Interface edits in an antibody Fv against a DUF3572 protein

The starting design is an antibody Fv modelled against a largely helical surface of a DUF3572 domain-containing protein from Hyphomicrobiales. Every structure and outcome here comes from computation, and none has been measured at the bench.

Target sequence: MTKGPKNPQEVAEFVAIQALSFLASDPERLGLFLTESGIGPQTLRTAAADPKFLAGVLDFIVRDDATVKAFADASQLTPQAVANAREVLEPRWE

Starting design: VH: QVQLVQSGAEVKKPGASVKVSCKASGYTFTVHGIHWVRQAPGQGLEWMGYIITSSGEAKYNEKFRGKATMTSDTSASTAYMELSSLRSDDTAVYYCARLEVLLYAFLYWGQGTTVTVSS VL: DIVMTQSPSTLSASVGDRVTITCKASQDILSRLAWYQQKPGKAPKLLISDASTLLSGVPSRFSGSGSGTEFTLTISSLQPDDFATYFCQQTLELPLTFGQGTKLEIK

Folding the sequences together gives this model.
């Protein structure tokens, strides 16, 4: 990717949008995420502007090893890169 | 930039099969699903189904179950759709398209592949 | 399946006219609707998402409105480049479904 994100925040947002696209490639999995998040598909674009929502997408991905491995493989990232992106978006200590 | 480039036009006889390709570039192929849309001459658009490019699993509009088979080759960043037992009413333009998660709509389309089935 | 019905099927209009195309859904789709423009021999071009949001580069004479089951696409002052076929698509659930199209012709 010749024109990818340039700073840690942009990288983390890109990773989270990739994760959301990965979920949407399997609409049943996207449906599970939206149901758990209490977010209807109608608010998805607005929600995606919020780093807390994007962190929630990554939380959904990393909750089990099979899912994080599947996403990491699909996006050509390491599980550590996914975890780092999550931390950048919403550090747990604020 | 994101591109979907489809294989060229095909002329087939009834009973034959055809395999249309859709080569993706400008993005990570296995992160996005590829959908297929049909348009018969002078008609509207019909959604045919999609392939989950990361797993290779396909899901079909029930209308096209048994007619279409969707596959992909991740090493070639290419999706395929095969139509079997072709009939004259399978004559159409077939598009591949990428679903945009934030829009839940298709921003990026292939140029279309015309399949003509004539006796 | 959610059925999308467009009206009219064909619309004849002159440059400068205000035109309105209607799309009805068989059930409530909230604001989950897209509009496409298609010219002969070309793939559809996405104009509007979420019923009313114009995509970047789409002329401001295009507007969309509606929610629930009734939606409209309006072209405020028709230009020569706007003669094409227009499709709506519900963006709520699979199977994704399109309206049958409205052909906008020069009078």
């Amino acid at each position: 990717m010749t024109k990818g994100p340039k700073n840690p925040q942009e990288v983390a947002e890109f990773v989270a949008i990739q994760a959301l696209s990965f979920l949407a490639s399997d609409p049943e999995r996207l449906g599970l995420f939206l149901t758990e998040s209490g977010i209807g598909p109608q608010t998805l674009r607005t929600a995606a502007a919020d780093p807390k929502f994007l962190a929630g997408v990554l939380d959904f991905i990393v909750r089990d090893d099979a899912t994080v491995k599947a996403f990491a493989d699909a996006s050509q990232l390491t599980p550590q890169a996914v975890a780092n992106a999550r931390e950048v978006l919403e550090p747990r200590w604020e | 930039q994101v591109q979907l480039v489809q294989s060229g036009a095909e002329v087939k006889k009834p009973g034959a099969s055809v395999k249309v390709s859709c080569k993706a570039s400008g993005y990570t192929f296995t992160v996005h699903g590829i959908h297929w849309v049909r348009q018969a001459p002078g008609q509207g658009l019909e959604w045919m189904g999609y392939i989950i490019t990361s797993s290779g699993e396909a899901k079909y509009n029930e209308k096209f179950r048994g007619k279409a088979t969707m596959t992909s080759d991740t090493s070639a960043s290419t999706a395929y759709m095969e139509l079997s037992s072709l009939r004259s009413d399978d004559t159409a333009v077939y598009y591949c398209a990428r679903l945009e998660v934030l829009l839940y709509a298709f921003l990026y389309w292939g140029q279309g592949t015309t399949v003509t089935v004539s006796s | 399946d959610i059925v999308m019905t467009q009206s009219p099927s064909t619309l004849s209009a002159s440059v400068g006219d205000r035109v309105t195309i209607t799309c009805k859904a068989s059930q409530d789709i909230l604001s989950r609707l897209a509009w496409y423009q298609q010219k002969p021999g070309k793939a559809p071009k996405l104009l509007i998402s979420d019923a009313s949001t114009l995509l970047s580069g789409v002329p401001s004479r295009f507007s969309g409105s509606g929610s629930g089951t009734e939606f409209t696409l309006t072209i405020s002052s028709l230009q020569p480049d706007d003669f094409a076929t227009y499709f709506c698509q519900q963006t709520l659930e699979l199977p994704l479904t399109f309206g049958q199209g409205t052909k906008l012709e020069i009078k």

HC and LC mark the binder's heavy and light chains, each numbered sequentially. In CDR-H1, HC Thr28 rests on target Ser75, and HC Thr30 hydrogen-bonds to the backbone of target Ala74. HC Val31 lies against target Gln18, Ser21 and Ser75, with a main-chain hydrogen bond to Phe22. HC Tyr50, HC Ile52 and LC Leu94 cover target Ser25 to Pro27, beside a salt bridge from HC Lys59 to target Glu28. HC Val101 meets the helix around target Leu20, while LC Ser49 and Asp50 engage target Arg45. This design is our first baseline.

With HC V101I, in CDR-H3, the modelled interaction gets much weaker. The valine fits against target Leu20, Ser21 and Ala24, whereas the mutant cannot be placed reliably. Isoleucine adds only a methylene, which suggests very little spare room against this helix.

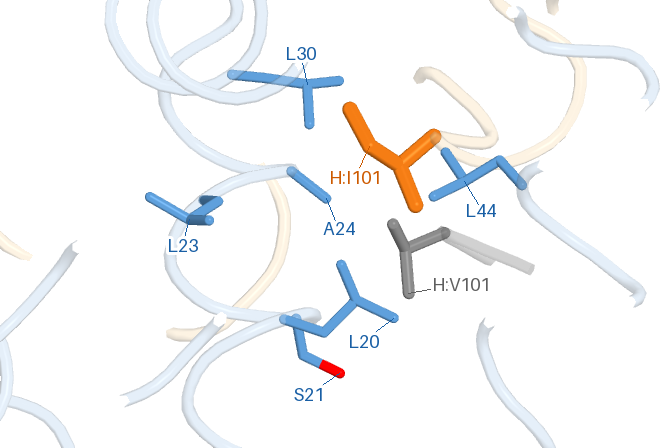
HC V101I near target Leu20, Ser21 and Ala24, with the old side chain gray, the new one orange and target residues blue. Only one of the repeated predictions is pictured each time, with dashes for its possible hydrogen bonds; a bond that most other predictions lack is treated as absent in the text.

HC V31W, in CDR-H1, ranks far lower than the baseline. Valine nestles among target Gln18, Ser21 and Ser75, and with tryptophan no dependable pose emerges. An indole is probably too bulky for this spot between helices.

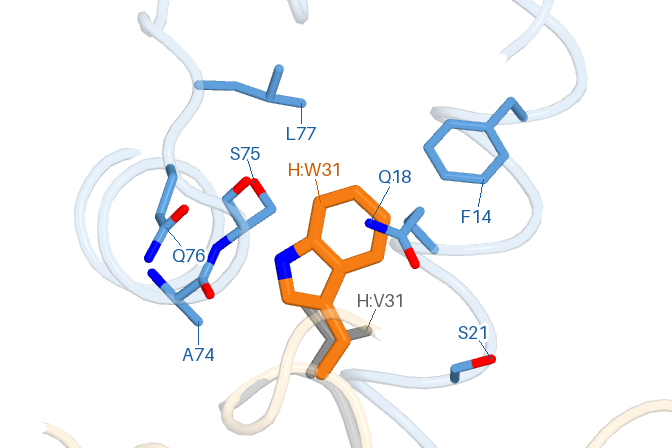
HC V31W laid onto the baseline pose, with target Gln18, Ser21 and Ser75.

Predicted affinity decreases sharply with HC L102V in CDR-H3. The leucine only grazes target Ile17, Leu20, Leu44, Arg45 and Ala48, and the mutant's placement is uncertain. Such light contacts do not explain the loss, though a beta-branched residue might alter the loop's shape.

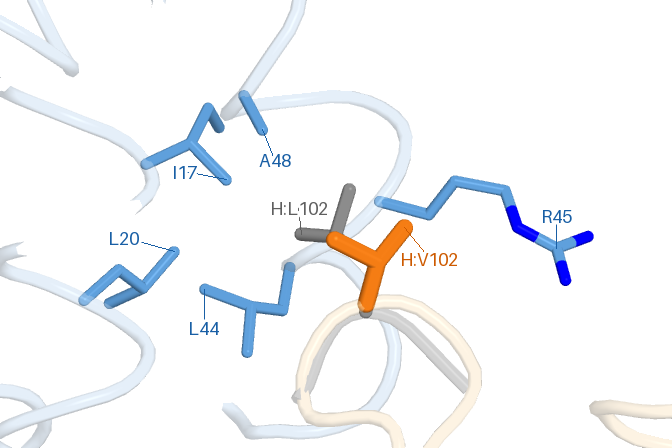
HC L102V laid onto the baseline pose, with target Ile17, Leu20, Leu44 and Arg45.

HC G33N, in CDR-H1, makes the modelled interface deteriorate badly. Glycine just brushes target Ser25, and the asparagine mutant has no convincing pose. The position may need glycine's small size or its backbone freedom.

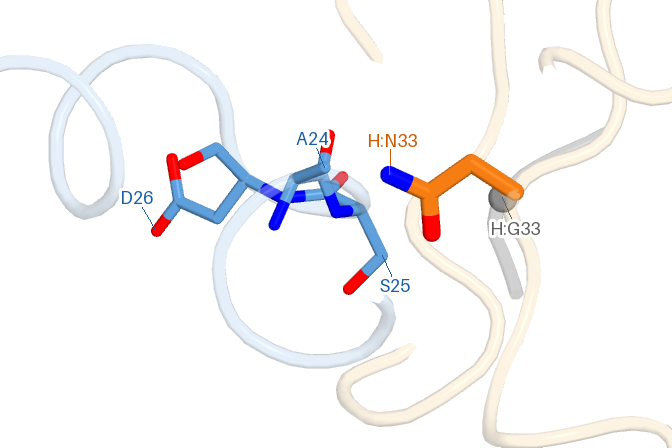
HC G33N laid onto the baseline pose, beside target Ala24, Ser25 and Asp26.

In CDR-H2, HC S54I is predicted to be very harmful. Serine sits at the edge of contact with target Phe22 and Ala74. Those neighbours might seem to invite a hydrophobe, but the isoleucine mutant finds no clear position, perhaps because its branched side chain crowds them.

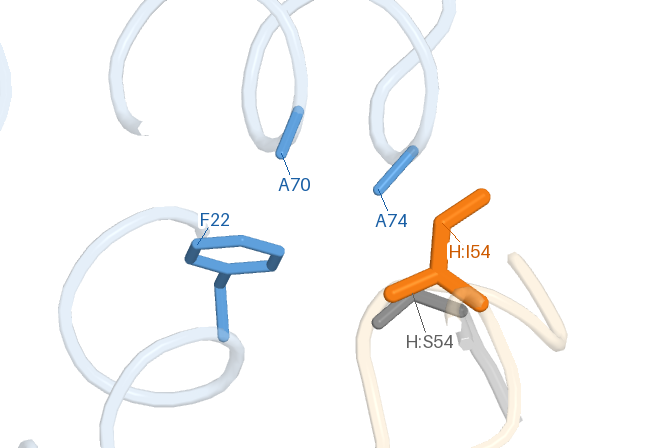
HC S54I with target Phe22, Ala70 and Ala74.

The framework edit LC S49W also ranks far lower. Serine hydrogen-bonds to target Arg45, while the tryptophan mutant cannot be positioned with confidence. Losing the hydroxyl and adding a large ring next to the LC Asp50 salt bridge could both contribute.

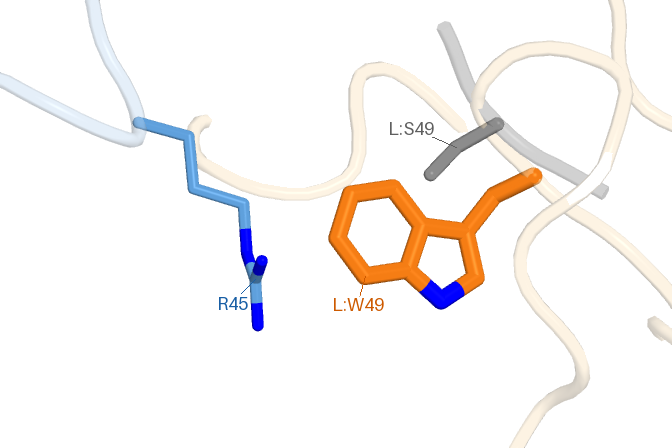
LC S49W beside target Arg45.

With HC T28I, in CDR-H1, the modelled interface improves. Threonine touches target Ser75, and isoleucine keeps that contact while reaching Gln76 in the adjoining loop. The longer nonpolar side chain probably covers more surface while preserving beta branching. This mutant becomes the baseline.

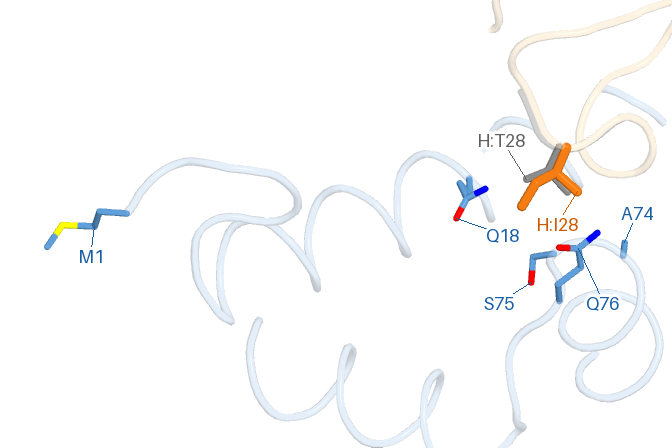
HC T28I with target Ala74, Ser75 and Gln76.

HC T30E, in the same loop, greatly decreases predicted affinity. Glutamate still touches target Ala74 but loses threonine's hydrogen bond to its backbone. HC Ile28 also leaves target Gln76, and new contacts from HC Val31 and Ser54 to target Phe22 do not compensate. A likely reason is that a carboxylate cannot replace a hydroxyl as a hydrogen-bond donor.

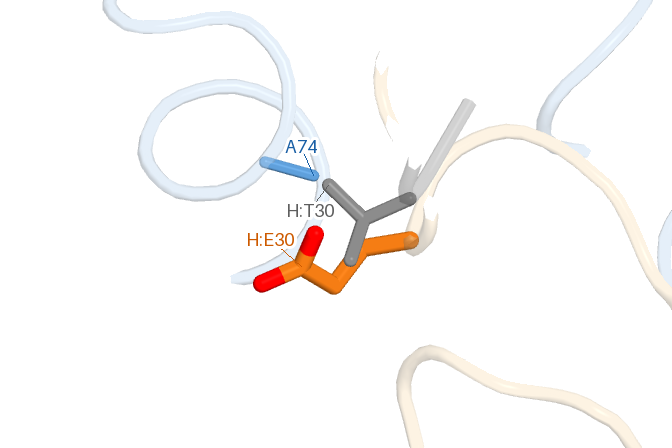
HC T30E beside target Ala74.

The modelled interaction gets far weaker with HC I28V/Y104K. In the baseline, HC Ile28 contacts target Ser75 and Gln76, and HC Tyr104 in CDR-H3 leans on target Leu30. The mutant gives no trustworthy pose. Valine's shorter reach and lysine's charge near a leucine are both plausible costs, but they cannot be separated here.

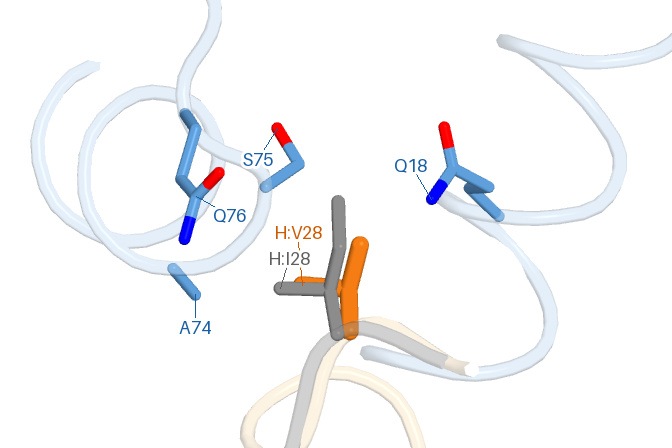
HC I28V, with the mutant laid onto the baseline pose, near target Ser75 and Gln76.

HC V101I/LC L30D is predicted to be strongly harmful. Before the edits, HC Val101 meets target Leu20, Ser21 and Ala24, and LC Leu30 in CDR-L1 touches target Gln42. Afterwards the arrangement is uncertain. Since HC V101I alone ranks far lower in the starting design, it may account for the loss, leaving the aspartate's effect unknown.

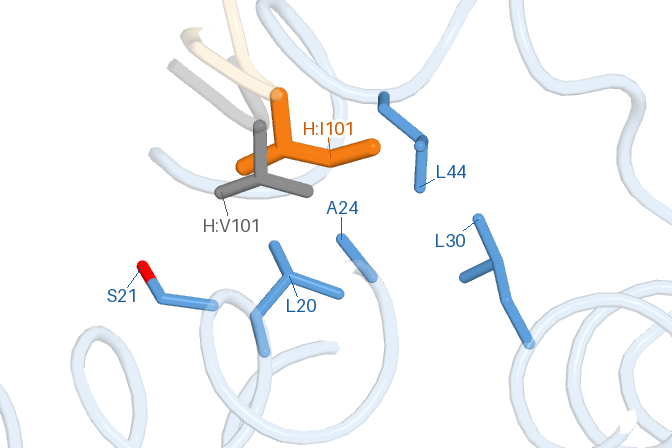
HC V101I among target Leu20, Ser21, Ala24, Leu30 and Leu44.

Predicted affinity increases with HC Y104L. Tyrosine lies against target Leu30, whereas leucine contacts target Leu44, and HC Val101 now picks up target Leu30. The smaller aliphatic side chain seems to let CDR-H3 fit this hydrophobic patch more closely. The edit joins HC T28I in the baseline.

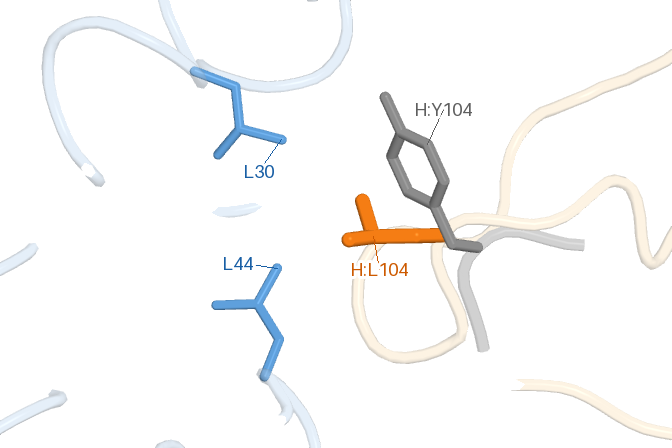
HC Y104L with target Leu30 and Leu44.

With HC K59Y, in CDR-H2, the modelled interface deteriorates severely. In this baseline the lysine forms salt bridges with target Asp26 and Glu28, while tyrosine makes no consistent contact. HC Tyr50 also loses its hydrogen bond and packing with target Asp26, and HC Val31 leaves target Ser21. The acidic patch appears to need a positive partner, which may also steady nearby contacts.

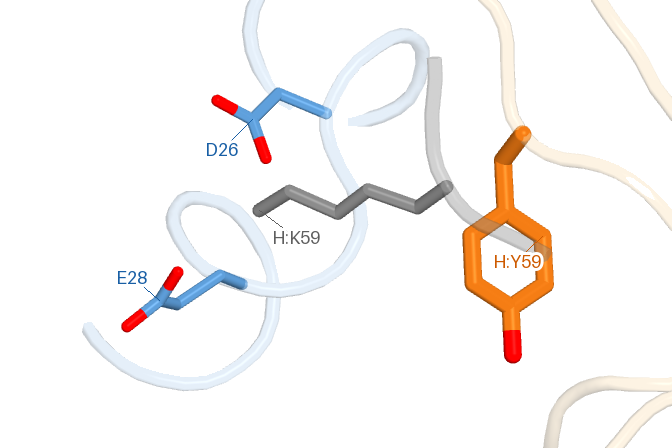
HC K59Y with target Asp26 and Glu28.

LC R32V/L96W ranks higher than the baseline. In CDR-L1, arginine only skims target Gly40 and Gln42, whereas valine settles on Pro41 and Gln42. In CDR-L3, leucine has no persistent partner, whereas tryptophan reaches target Pro27. HC Leu104 gains target Pro41 and LC Leu30 gains target Pro41 and Gln42, although HC Leu102 loses target Ile17 and LC Asp50 loses target Thr43. Proline rings suit nonpolar and aromatic neighbours, so either edit could be responsible. Both are carried forward.

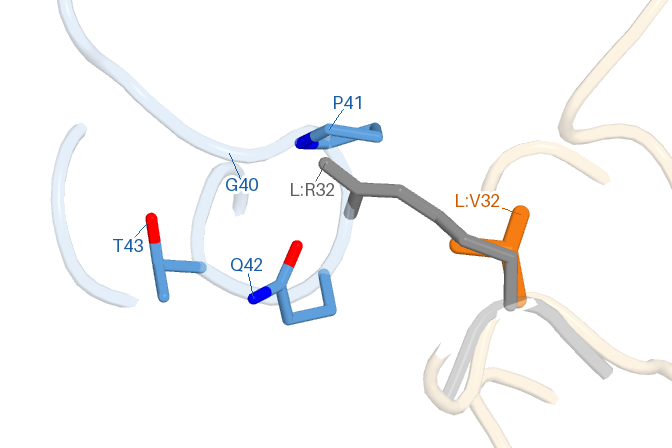
LC R32V with target Gly40, Pro41, Gln42 and Thr43.

LC W96Y is predicted to be harmless, ranking about level with the baseline. Tyrosine rests on target Pro27 as tryptophan does, suggesting that either aromatic ring can serve. The baseline keeps tryptophan.

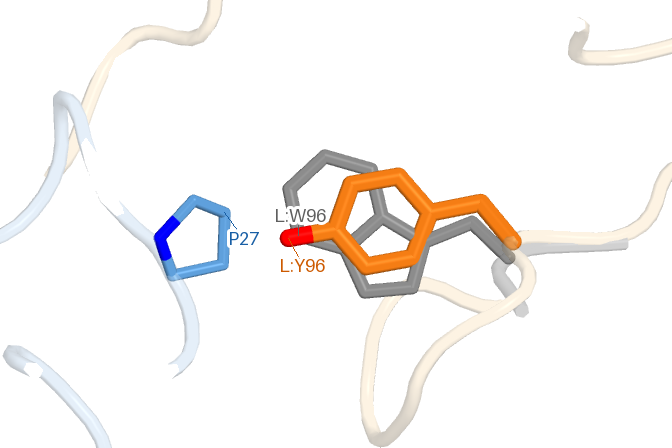
LC W96Y beside target Pro27.

The modelled interaction gets weaker with HC V31H. Valine contacts target Gln18 and Ser75 and makes the main-chain hydrogen bond to Phe22. Histidine loses that bond and the Gln18 contact, instead touching target Phe22, Phe71 and Ser75 and hydrogen-bonding to Ser75. HC Ser54 gains target Phe22, but HC Ile28 loses target Gln76 and HC Thr30 loses its hold on target Ala74. As with tryptophan here, size is the likely problem, with the ring displacing the rest of CDR-H1.

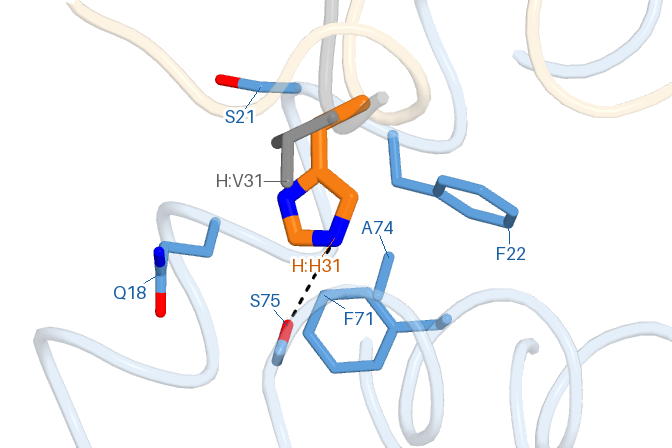
HC V31H with target Gln18, Phe22, Phe71 and Ser75.

The best design overall carries HC T28I/Y104L and LC R32V/L96W. It ranks far higher than the start, and its interface is predicted with confidence.

Final design: VH: QVQLVQSGAEVKKPGASVKVSCKASGYIFTVHGIHWVRQAPGQGLEWMGYIITSSGEAKYNEKFRGKATMTSDTSASTAYMELSSLRSDDTAVYYCARLEVLLLAFLYWGQGTTVTVSS VL: DIVMTQSPSTLSASVGDRVTITCKASQDILSVLAWYQQKPGKAPKLLISDASTLLSGVPSRFSGSGSGTEFTLTISSLQPDDFATYFCQQTLELPWTFGQGTKLEIK

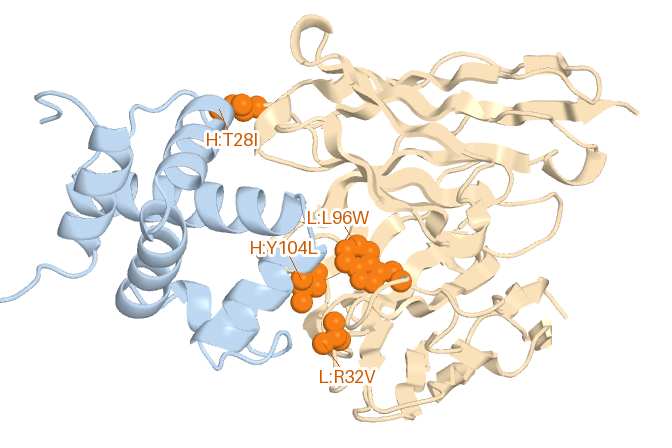
The whole final complex, with the target pale blue, the binder pale orange and side chains that differ from the start as orange spheres.

Against this target, the predictions favor compact aliphatic side chains on the helices: HC Val31 by target Gln18 and Ser75, HC Val101 by target Leu20, Ala24 and Leu30, and HC Leu104 by target Leu44. At the loop residue Gln76 of the target, they prefer isoleucine to threonine at HC 28. The polar anchors to keep are the HC Thr30 hydroxyl on the backbone of target Ala74 and the HC Lys59 charge at target Asp26 and Glu28, supported by HC Tyr50. Target Arg45 retains a polar partner, which in the final model is LC Thr53. Valine at LC 32 by target Pro41 and an aromatic ring at LC 96 on target Pro27 are favored as a pair.

The predictions argue against extra bulk at HC 31, 33, 54 and 101 or LC 49, against shortening HC Leu102 to valine, and against trading away the hydroxyl at HC 30 or the charge at HC 59. Even residues that hardly reach the target can be costly to replace in these models.